A tyrosine sits near the end of a helix in the HicA-like toxin of a bacterial HicAB toxin-antitoxin system, offering a binder an aromatic ring, a hydroxyl group and a stretch of backbone. Here we compare a series of nanobody mutants directed at the surface around it. Every structure and outcome comes from computation, and none has been measured in the lab.

Target: MTIGANSDTMRHEQKIIEQMRGEPANVRFNDLFKVCETYFGTARQSGSSHAVFKMPWPGDPRVNIQNDHGKAKVYQVRQVLEAIDKLKERQS

Starting nanobody: QLQLVESGGGLVQAGGSMRLSCAASGSISLLAMGWHRQAPGKQRELVAAIAADIALYDDSVKGRFTISRDNTKNTVYLQMNSLKVEDTAVYYCARLLHWEGEADYWGQGTQVTVSS

Predicted complex (target, then binder):
Amino acid sequence: MTIGANSDTMRHEQKIIEQMRGEPANVRFNDLFKVCETYFGTARQSGSSHAVFKMPWPGDPRVNIQNDHGKAKVYQVRQVLEAIDKLKERQS
Amino acid sequence: QLQLVESGGGLVQAGGSMRLSCAASGSISLLAMGWHRQAPGKQRELVAAIAADIALYDDSVKGRFTISRDNTKNTVYLQMNSLKVEDTAVYYCARLLHWEGEADYWGQGTQVTVSS
């Protein structure tokens, strides 16, 4: 059943983003994947160790995330945050 | 099996306003959703998209159209202000796979006609 789960999921994703900004080395891959799906849509390529998301700006840019023993890579966490910030800049 | 049903289209004078609604058969809170339009003889084009707390617009409608959603009603809206004759099209609600507009579920469409 999705009613409470939808509300909790939105809160959960905001908590993941806070963790990404404050403790990027502690971000779980699966949490980063959920943030990416919420903000970027369905992965263009995905598997247990890898996912690729396409961005909507010129040049066909992509964001890649990799599972490093259950954790996300720090530089990829930062790349995802930059992409989210760029999406927010484009809406204004 | 997501079903999408648009409503709210019709005839409006240029300069007028109209709000489209898209009722979904299930939760849309975690989905990217969008509005496309198809004018006669033209290809269907994405005009507005919403995912998480971000909304993006085609340049031709930016500042005039606002996409929003009510997750408690599983409904997406398109508020269209300062309408122009060139906004005349069939408008479709869609679940988007990407911000570029690829979609896997579509509504039936609702006609918007802007008269001068």

Residues are numbered sequentially along each chain, without an antibody numbering scheme. Changes are always in the nanobody, and each mutant is compared with the parent sequence, meaning the best design so far.

## Mutant 1: two loops at once

In the nanobody's CDR2, Ala55 makes a backbone hydrogen bond to target Gln91, and Leu56 rests against target Arg90 and Gln91. In CDR3, Glu100 forms a salt bridge with target Lys54. Does A55G/L56Y/E100Y hold the target more tightly?

Prediction: Seemingly not; its grip loosens sharply. No reliable binding pose emerges, and the loss cannot be pinned on one change.

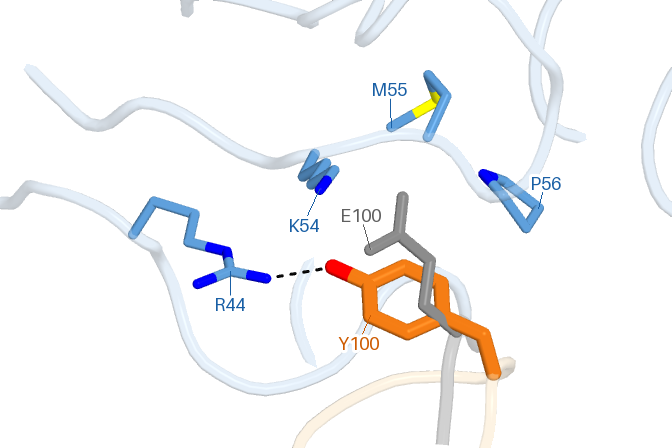
E100Y, with the old side chain in gray, the new one in orange, and target Arg44, Lys54, Met55 and Pro56 in blue. In every panel, a dashed line is a polar contact in that particular model; the text counts only contacts that most of the models share.

## Mutant 2: an acid at 98

The nanobody's His98, in CDR3, only grazes target Phe40 and Arg44. Does H98D weaken binding?

Prediction: No, it strengthens it, and H98D joins the parent sequence. Asp98 also brushes target Lys54, while the nanobody's Trp99 loses its packing against target Phe40. A small acid probably suits the positively charged neighbors.

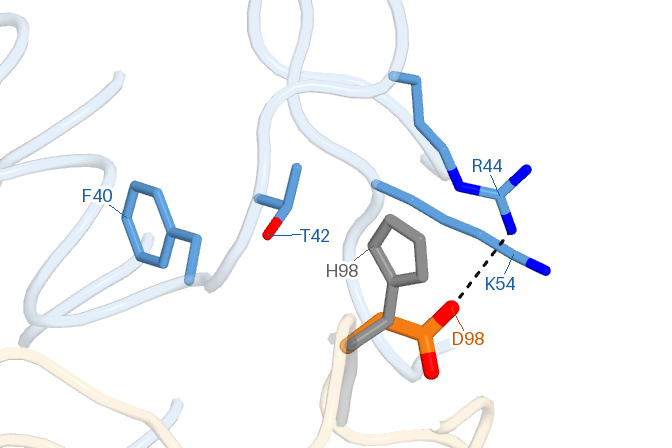
H98D beside target Phe40, Thr42, Arg44 and Lys54.

## Mutant 3: one carbon fewer

Ile54 in CDR2 nestles against target Tyr39, Leu87 and Lys88. Does I54V leave the target bound more firmly than the parent sequence does?

Prediction: No, less firmly. Valine reaches the same residues but presumably fills the space between them less fully.

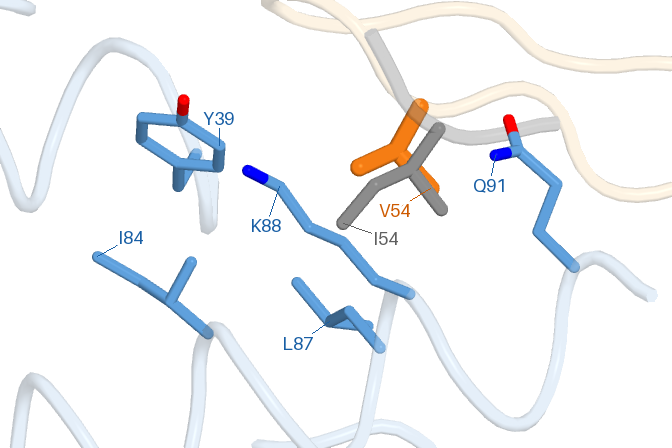
I54V among target Tyr39, Ile84, Leu87 and Lys88.

## Mutant 4: tryptophan at 98

The nanobody's Asp98 lightly touches target Phe40, Arg44 and Lys54. Does D98W grip more tightly?

Prediction: Seemingly not; its hold is far looser. The model finds no convincing pose, suggesting that a bulky, uncharged ring fits poorly at this charged edge.

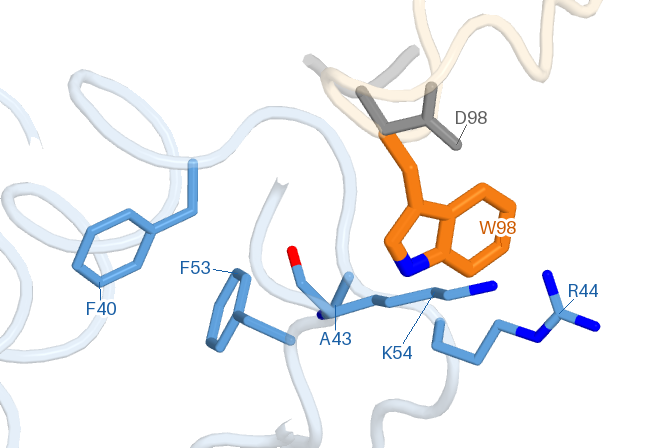
D98W near target Phe40, Arg44 and Lys54.

## Mutant 5: a change in each CDR

Ala52 in CDR2 lies against target Met10, Thr38 and Tyr39, while Ala32 in CDR1 and Leu96 in CDR3 make no lasting contact. Does A32L/A52R/L96G weaken binding?

Prediction: No, binding strengthens, and all three changes carry forward. Leu32 reaches target Gly41, and Arg52 forms a salt bridge with target Glu13. The nanobody's Ser27 gains a hydrogen bond to target Asn6, while its Asp53 loses one to target Tyr39. Any of the changes could account for the gain.

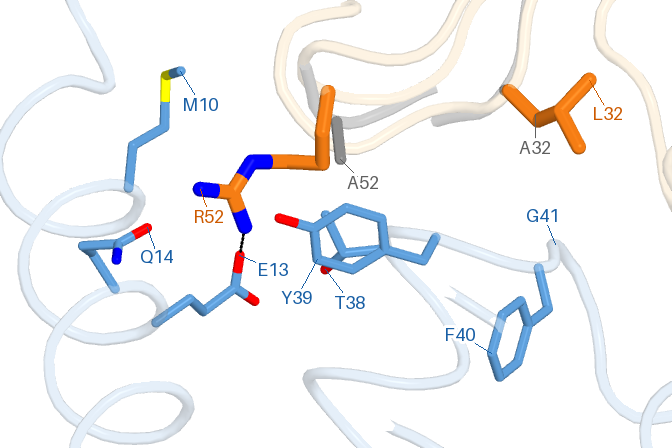
A52R and A32L with target Glu13, Thr38, Tyr39 and Gly41.

## Mutant 6: acids turn hydrophobic

The nanobody's Asp53 and Glu100 form salt bridges with target Lys88 and Lys54, respectively. Is the target held more firmly by D53V/E100L?

Prediction: No, far less firmly. Both bridges vanish and the pose shifts, putting Val53 against target Met10, Thr38 and Tyr39. One or both charge pairs may help to position the nanobody.

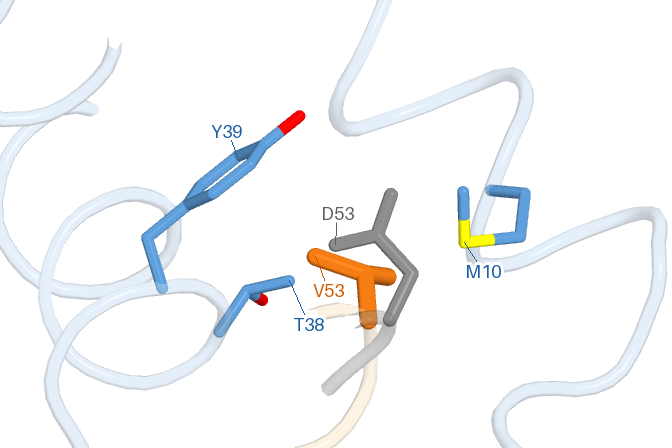
D53V near target Met10, Thr38 and Tyr39, with the old binder laid onto the new pose.

## Mutant 7: opposite charges removed

The nanobody's Arg52 pairs with target Glu13, and its Glu100 with target Lys54. Does R52A/E100L hold on more tightly?

Prediction: Seemingly yes, and this becomes the parent sequence. Ala52 touches target Tyr39, and Leu100 lies against target Lys54 and Pro56, whose hydrocarbon portions plausibly suit leucine. CDR1 loses its contacts with target Asn6. Neither salt bridge appears essential, which points to D53V as the likelier problem in the previous mutant.

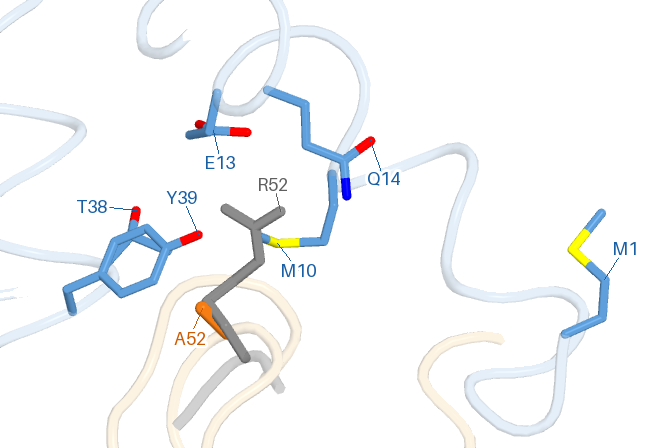
R52A beside target Met10, Glu13, Thr38 and Tyr39.

## Mutant 8: an amide and a ring

Leu30 in CDR1 skims target Glu13, Glu37 and Thr38, and the nanobody's Ala52 meets target Tyr39. Does L30N/A52W weaken binding?

Prediction: Yes, it does. Trp52 spreads across target Met10, Thr38 and Tyr39, while Asn30 stays peripheral. These contacts do not explain the decline.

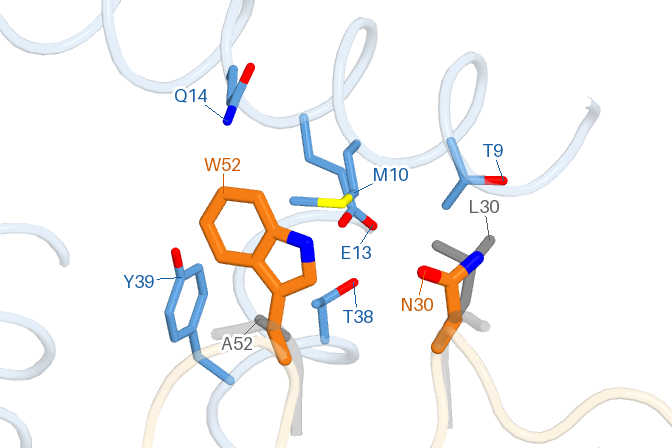
A52W and L30N with target Thr9, Met10, Thr38 and Tyr39.

## Mutant 9: polar residues in CDR3

The nanobody's Leu97 shares a backbone-to-backbone hydrogen bond with target Thr42. Its Trp99 hydrogen-bonds to the backbone of target Tyr39 and leans on target Pro56 and Leu87. Does L97H/W99S bind more firmly than the parent sequence?

Prediction: No, far less firmly, with no dependable pose. Serine cannot replace tryptophan's broad surface, a plausible cause, although His97 may contribute.

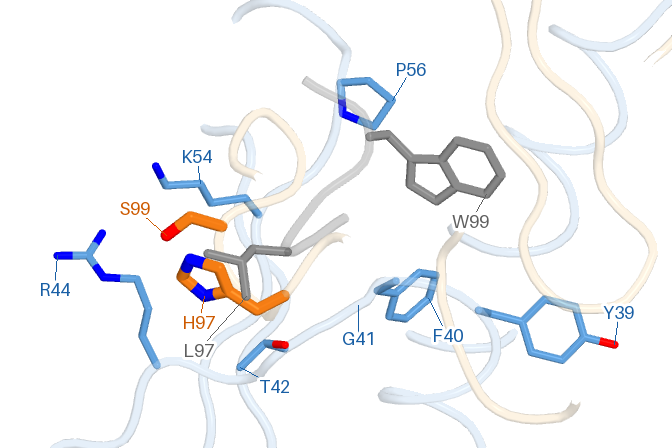
W99S and L97H laid onto the earlier pose, near target Tyr39, Thr42 and Pro56.

## Mutant 10: bulk and polarity

The nanobody's Ala51 grazes target Thr38 and Tyr39. Its Ile54 contacts target Tyr39, Leu87 and Lys88, and its Leu100 meets target Lys54 and Pro56. Does A51Y/I54Q/L100D tighten the grip?

Prediction: Seemingly not; it loosens greatly, and the pose becomes uncertain. Crowding at 51 or lost hydrophobic packing could be responsible.

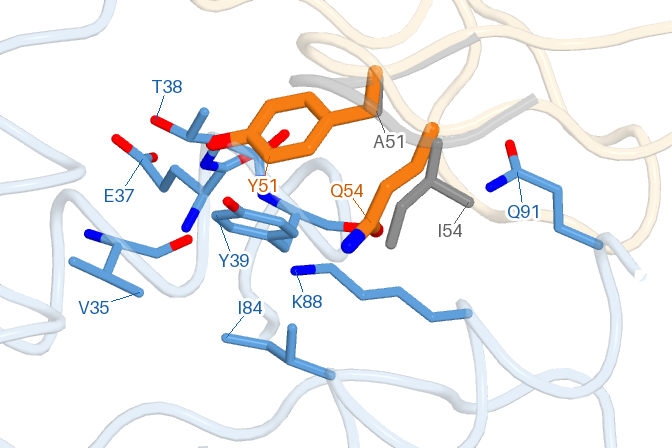
I54Q and A51Y laid onto the earlier pose, near target Thr38, Tyr39 and Lys88.

## Mutant 11: two conservative swaps

The nanobody's Ile54 sits against target Tyr39, Leu87 and Lys88, while its Asp98 brushes target Phe40 and Lys54. Does I54V/D98N weaken binding?

Prediction: No, binding looks about the same, and the parent sequence stays. Val54 keeps its partners, Asn98 settles against target Lys54, and the nanobody's Glu102 gains a salt bridge to that lysine. These additions may offset the cost of I54V seen earlier.

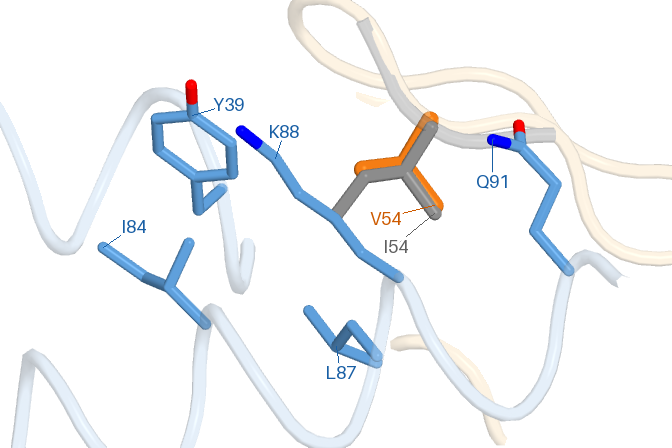
I54V with target Tyr39, Leu87, Lys88 and Gln91.

## Mutant 12: tyrosine at 96

Gly96 in CDR3 has no consistent target contact. Does G96Y leave the target more firmly bound?

Prediction: No, less firmly. Tyr96 finds no steady partner either, and the nanobody's Arg95 gains a hydrogen bond to target Thr42. The contacts leave the loss unexplained, though the loop's shape may be affected.

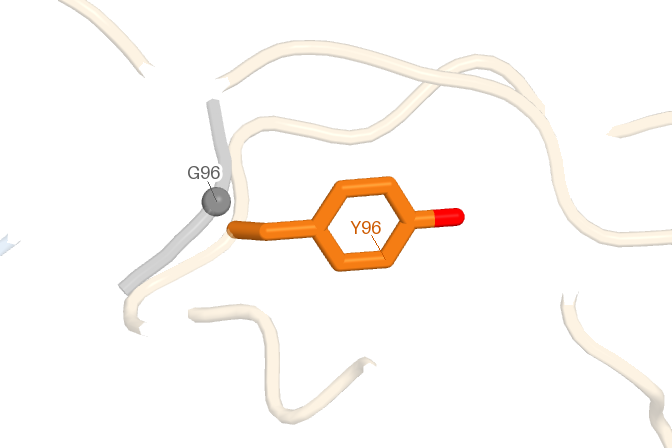
G96Y, with no target residue close enough to be drawn.

## Mutant 13: reworking CDR1

The nanobody's Ser29 skims target Thr9 and Met10, its Leu30 skims target Glu13, Glu37 and Thr38, and its Leu32 covers target Gly41. Does S29R/L30V/L32D hold on more tightly?

Prediction: Seemingly not; its grip is much looser, and no clear pose forms. Placing a charge against the target's glycine may be costly, but that change is not tested alone.

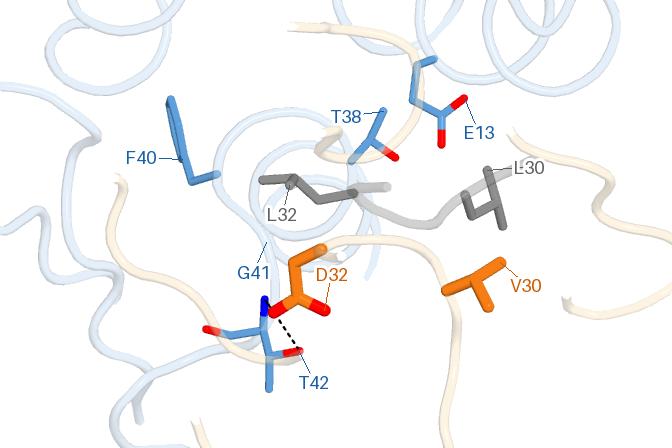
L32D and L30V near target Glu13, Thr38 and Gly41.

## Mutant 14: an isomer and an amide

The nanobody's Leu32 rests on target Gly41, and its Asp53 pairs with target Lys88. Does L32I/D53Q weaken binding?

Prediction: Yes, severely. Ile32 keeps the glycine contact, but Gln53 merely brushes target Met10 and Gln91. The missing salt bridge is the likelier cause.

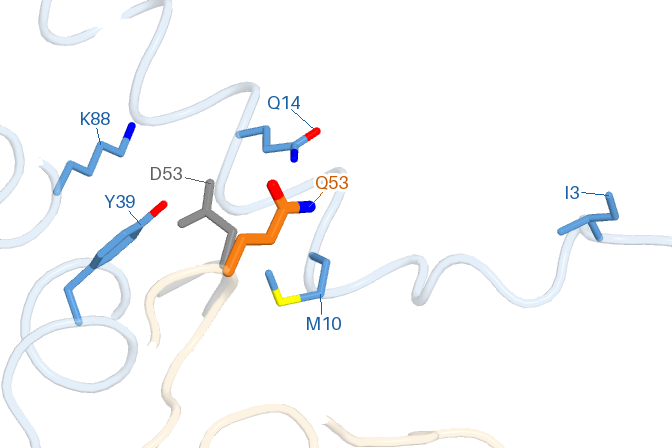
D53Q beside target Met10, Tyr39 and Lys88.

## Mutant 15: branching in CDR2

The nanobody's Asp53 bridges to target Lys88, and its Ala55 backbone bonds to target Gln91. Does D53V/A55T give a firmer hold than the parent sequence?

Prediction: No, a far weaker one, without a trustworthy pose. Valine cannot pair with lysine's charge, though Thr55 may share the blame.

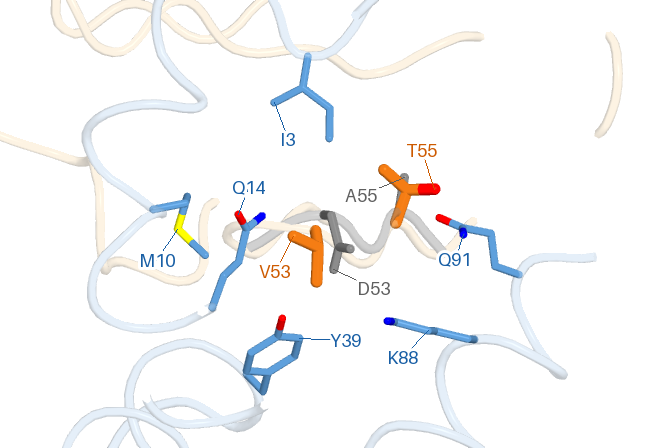
D53V and A55T laid onto the earlier pose, near target Tyr39, Lys88 and Gln91.

## Mutant 16: two alanines grow

The nanobody's Ala51 lightly touches target Thr38 and Tyr39, and its Ala55 bonds to target Gln91. Does A51W/A55L grip more tightly?

Prediction: Seemingly not; its hold weakens dramatically. No reliable pose appears, perhaps because CDR2 lacks room for the added bulk.

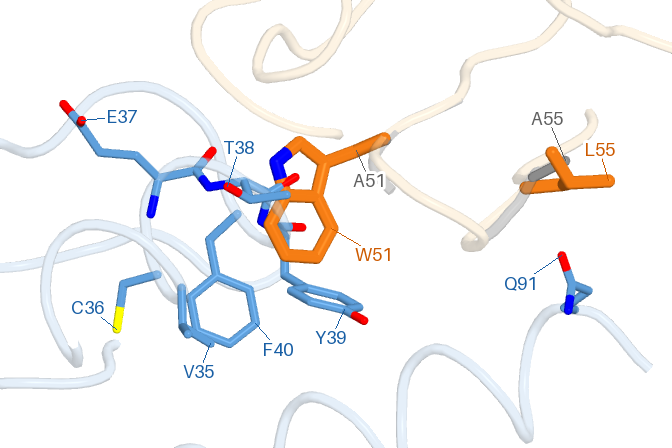
A51W and A55L laid onto the earlier pose, near target Thr38, Tyr39 and Gln91.

## Mutant 17: valine and two hydroxyls

The nanobody's Leu32, Ala52 and Asp53 meet target Gly41, Tyr39 and Lys88, respectively. Does L32V/A52S/D53T weaken binding?

Prediction: Yes, by a wide margin, leaving the pose unresolved. Losing the acid at 53 is again a reasonable suspect, though all three changes could matter.

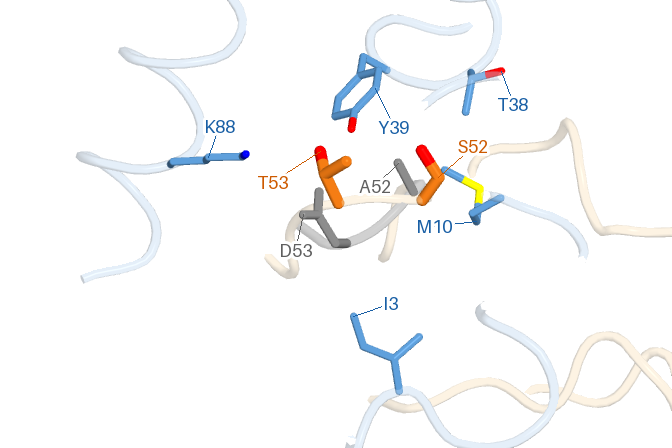
D53T and A52S laid onto the earlier pose, near target Thr38, Tyr39 and Lys88.

## Mutant 18: larger residues at 55 and 98

The nanobody's Ala55 bonds to target Gln91, and its Asp98 grazes target Phe40 and Lys54. Is the target bound more firmly by A55Y/D98I?

Prediction: No, much less firmly. Tyr55 keeps the backbone bond, but Ile98 has no steady contact. The nanobody's Leu97 lets go of target Thr42, which bonds to nanobody Asp104 instead, suggesting that CDR3 is displaced.

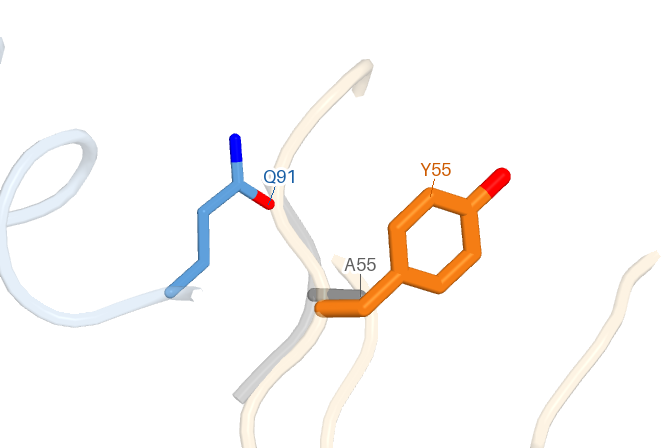
A55Y beside target Gln91.

## Mutant 19: polar residues at 52 and 96

The nanobody's Ala52 touches target Tyr39, while its Gly96 has no regular partner. Does A52Q/G96T hold the target more tightly?

Prediction: Seemingly not; its grip loosens. Gln52 hydrogen-bonds to target Glu13 and lies against target Thr38 and Tyr39, while Thr96 gains no partner. The contacts offer no clear reason for the drop.

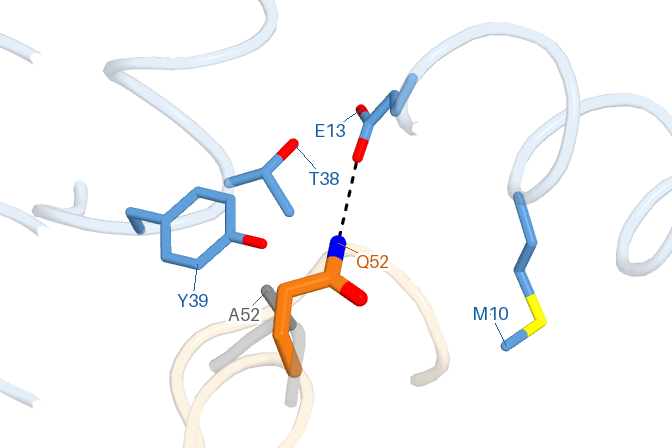
A52Q with target Met10, Glu13, Thr38 and Tyr39.

## What this target wants

The best design is mutant 7, which differs from the start by A32L/L96G/H98D/E100L. It is predicted to bind far better, with a confidently modelled interface.

Final nanobody: QLQLVESGGGLVQAGGSMRLSCAASGSISLLLMGWHRQAPGKQRELVAAIAADIALYDDSVKGRFTISRDNTKNTVYLQMNSLKVEDTAVYYCARGLDWLGEADYWGQGTQVTVSS

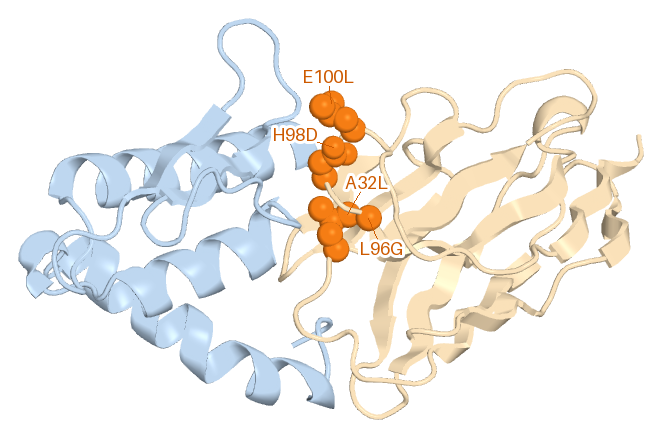
The final complex, with the target in pale blue, the nanobody in pale orange and the side chains that differ from the start as orange spheres.

The predictions favor a binder that surrounds target Tyr39 with CDR2 and CDR3. In CDR2, that means an acid at 53 facing target Lys88, isoleucine at 54 against target Tyr39 and Leu87, and Ala55 and Leu56 beside target Gln91. In CDR3, it means Leu97 pairing backbones with target Thr42, Trp99 against target Pro56 and Leu87, and a small polar residue at 98, either aspartate or possibly asparagine. Leucines at binder positions 32 and 100 and glycine at 96 are also favored, although each arrives alongside other changes.

The predictions argue against removing the binder's Asp53 charge, shortening its Ile54 without compensation, or placing large rings at 96 or 98. Mutants that replace its Ala51, Ala55 or Trp99 also fare much worse, though always in combination. At binder position 52, alanine appears sufficient, and the extra contacts of a longer side chain do not reliably improve predicted binding.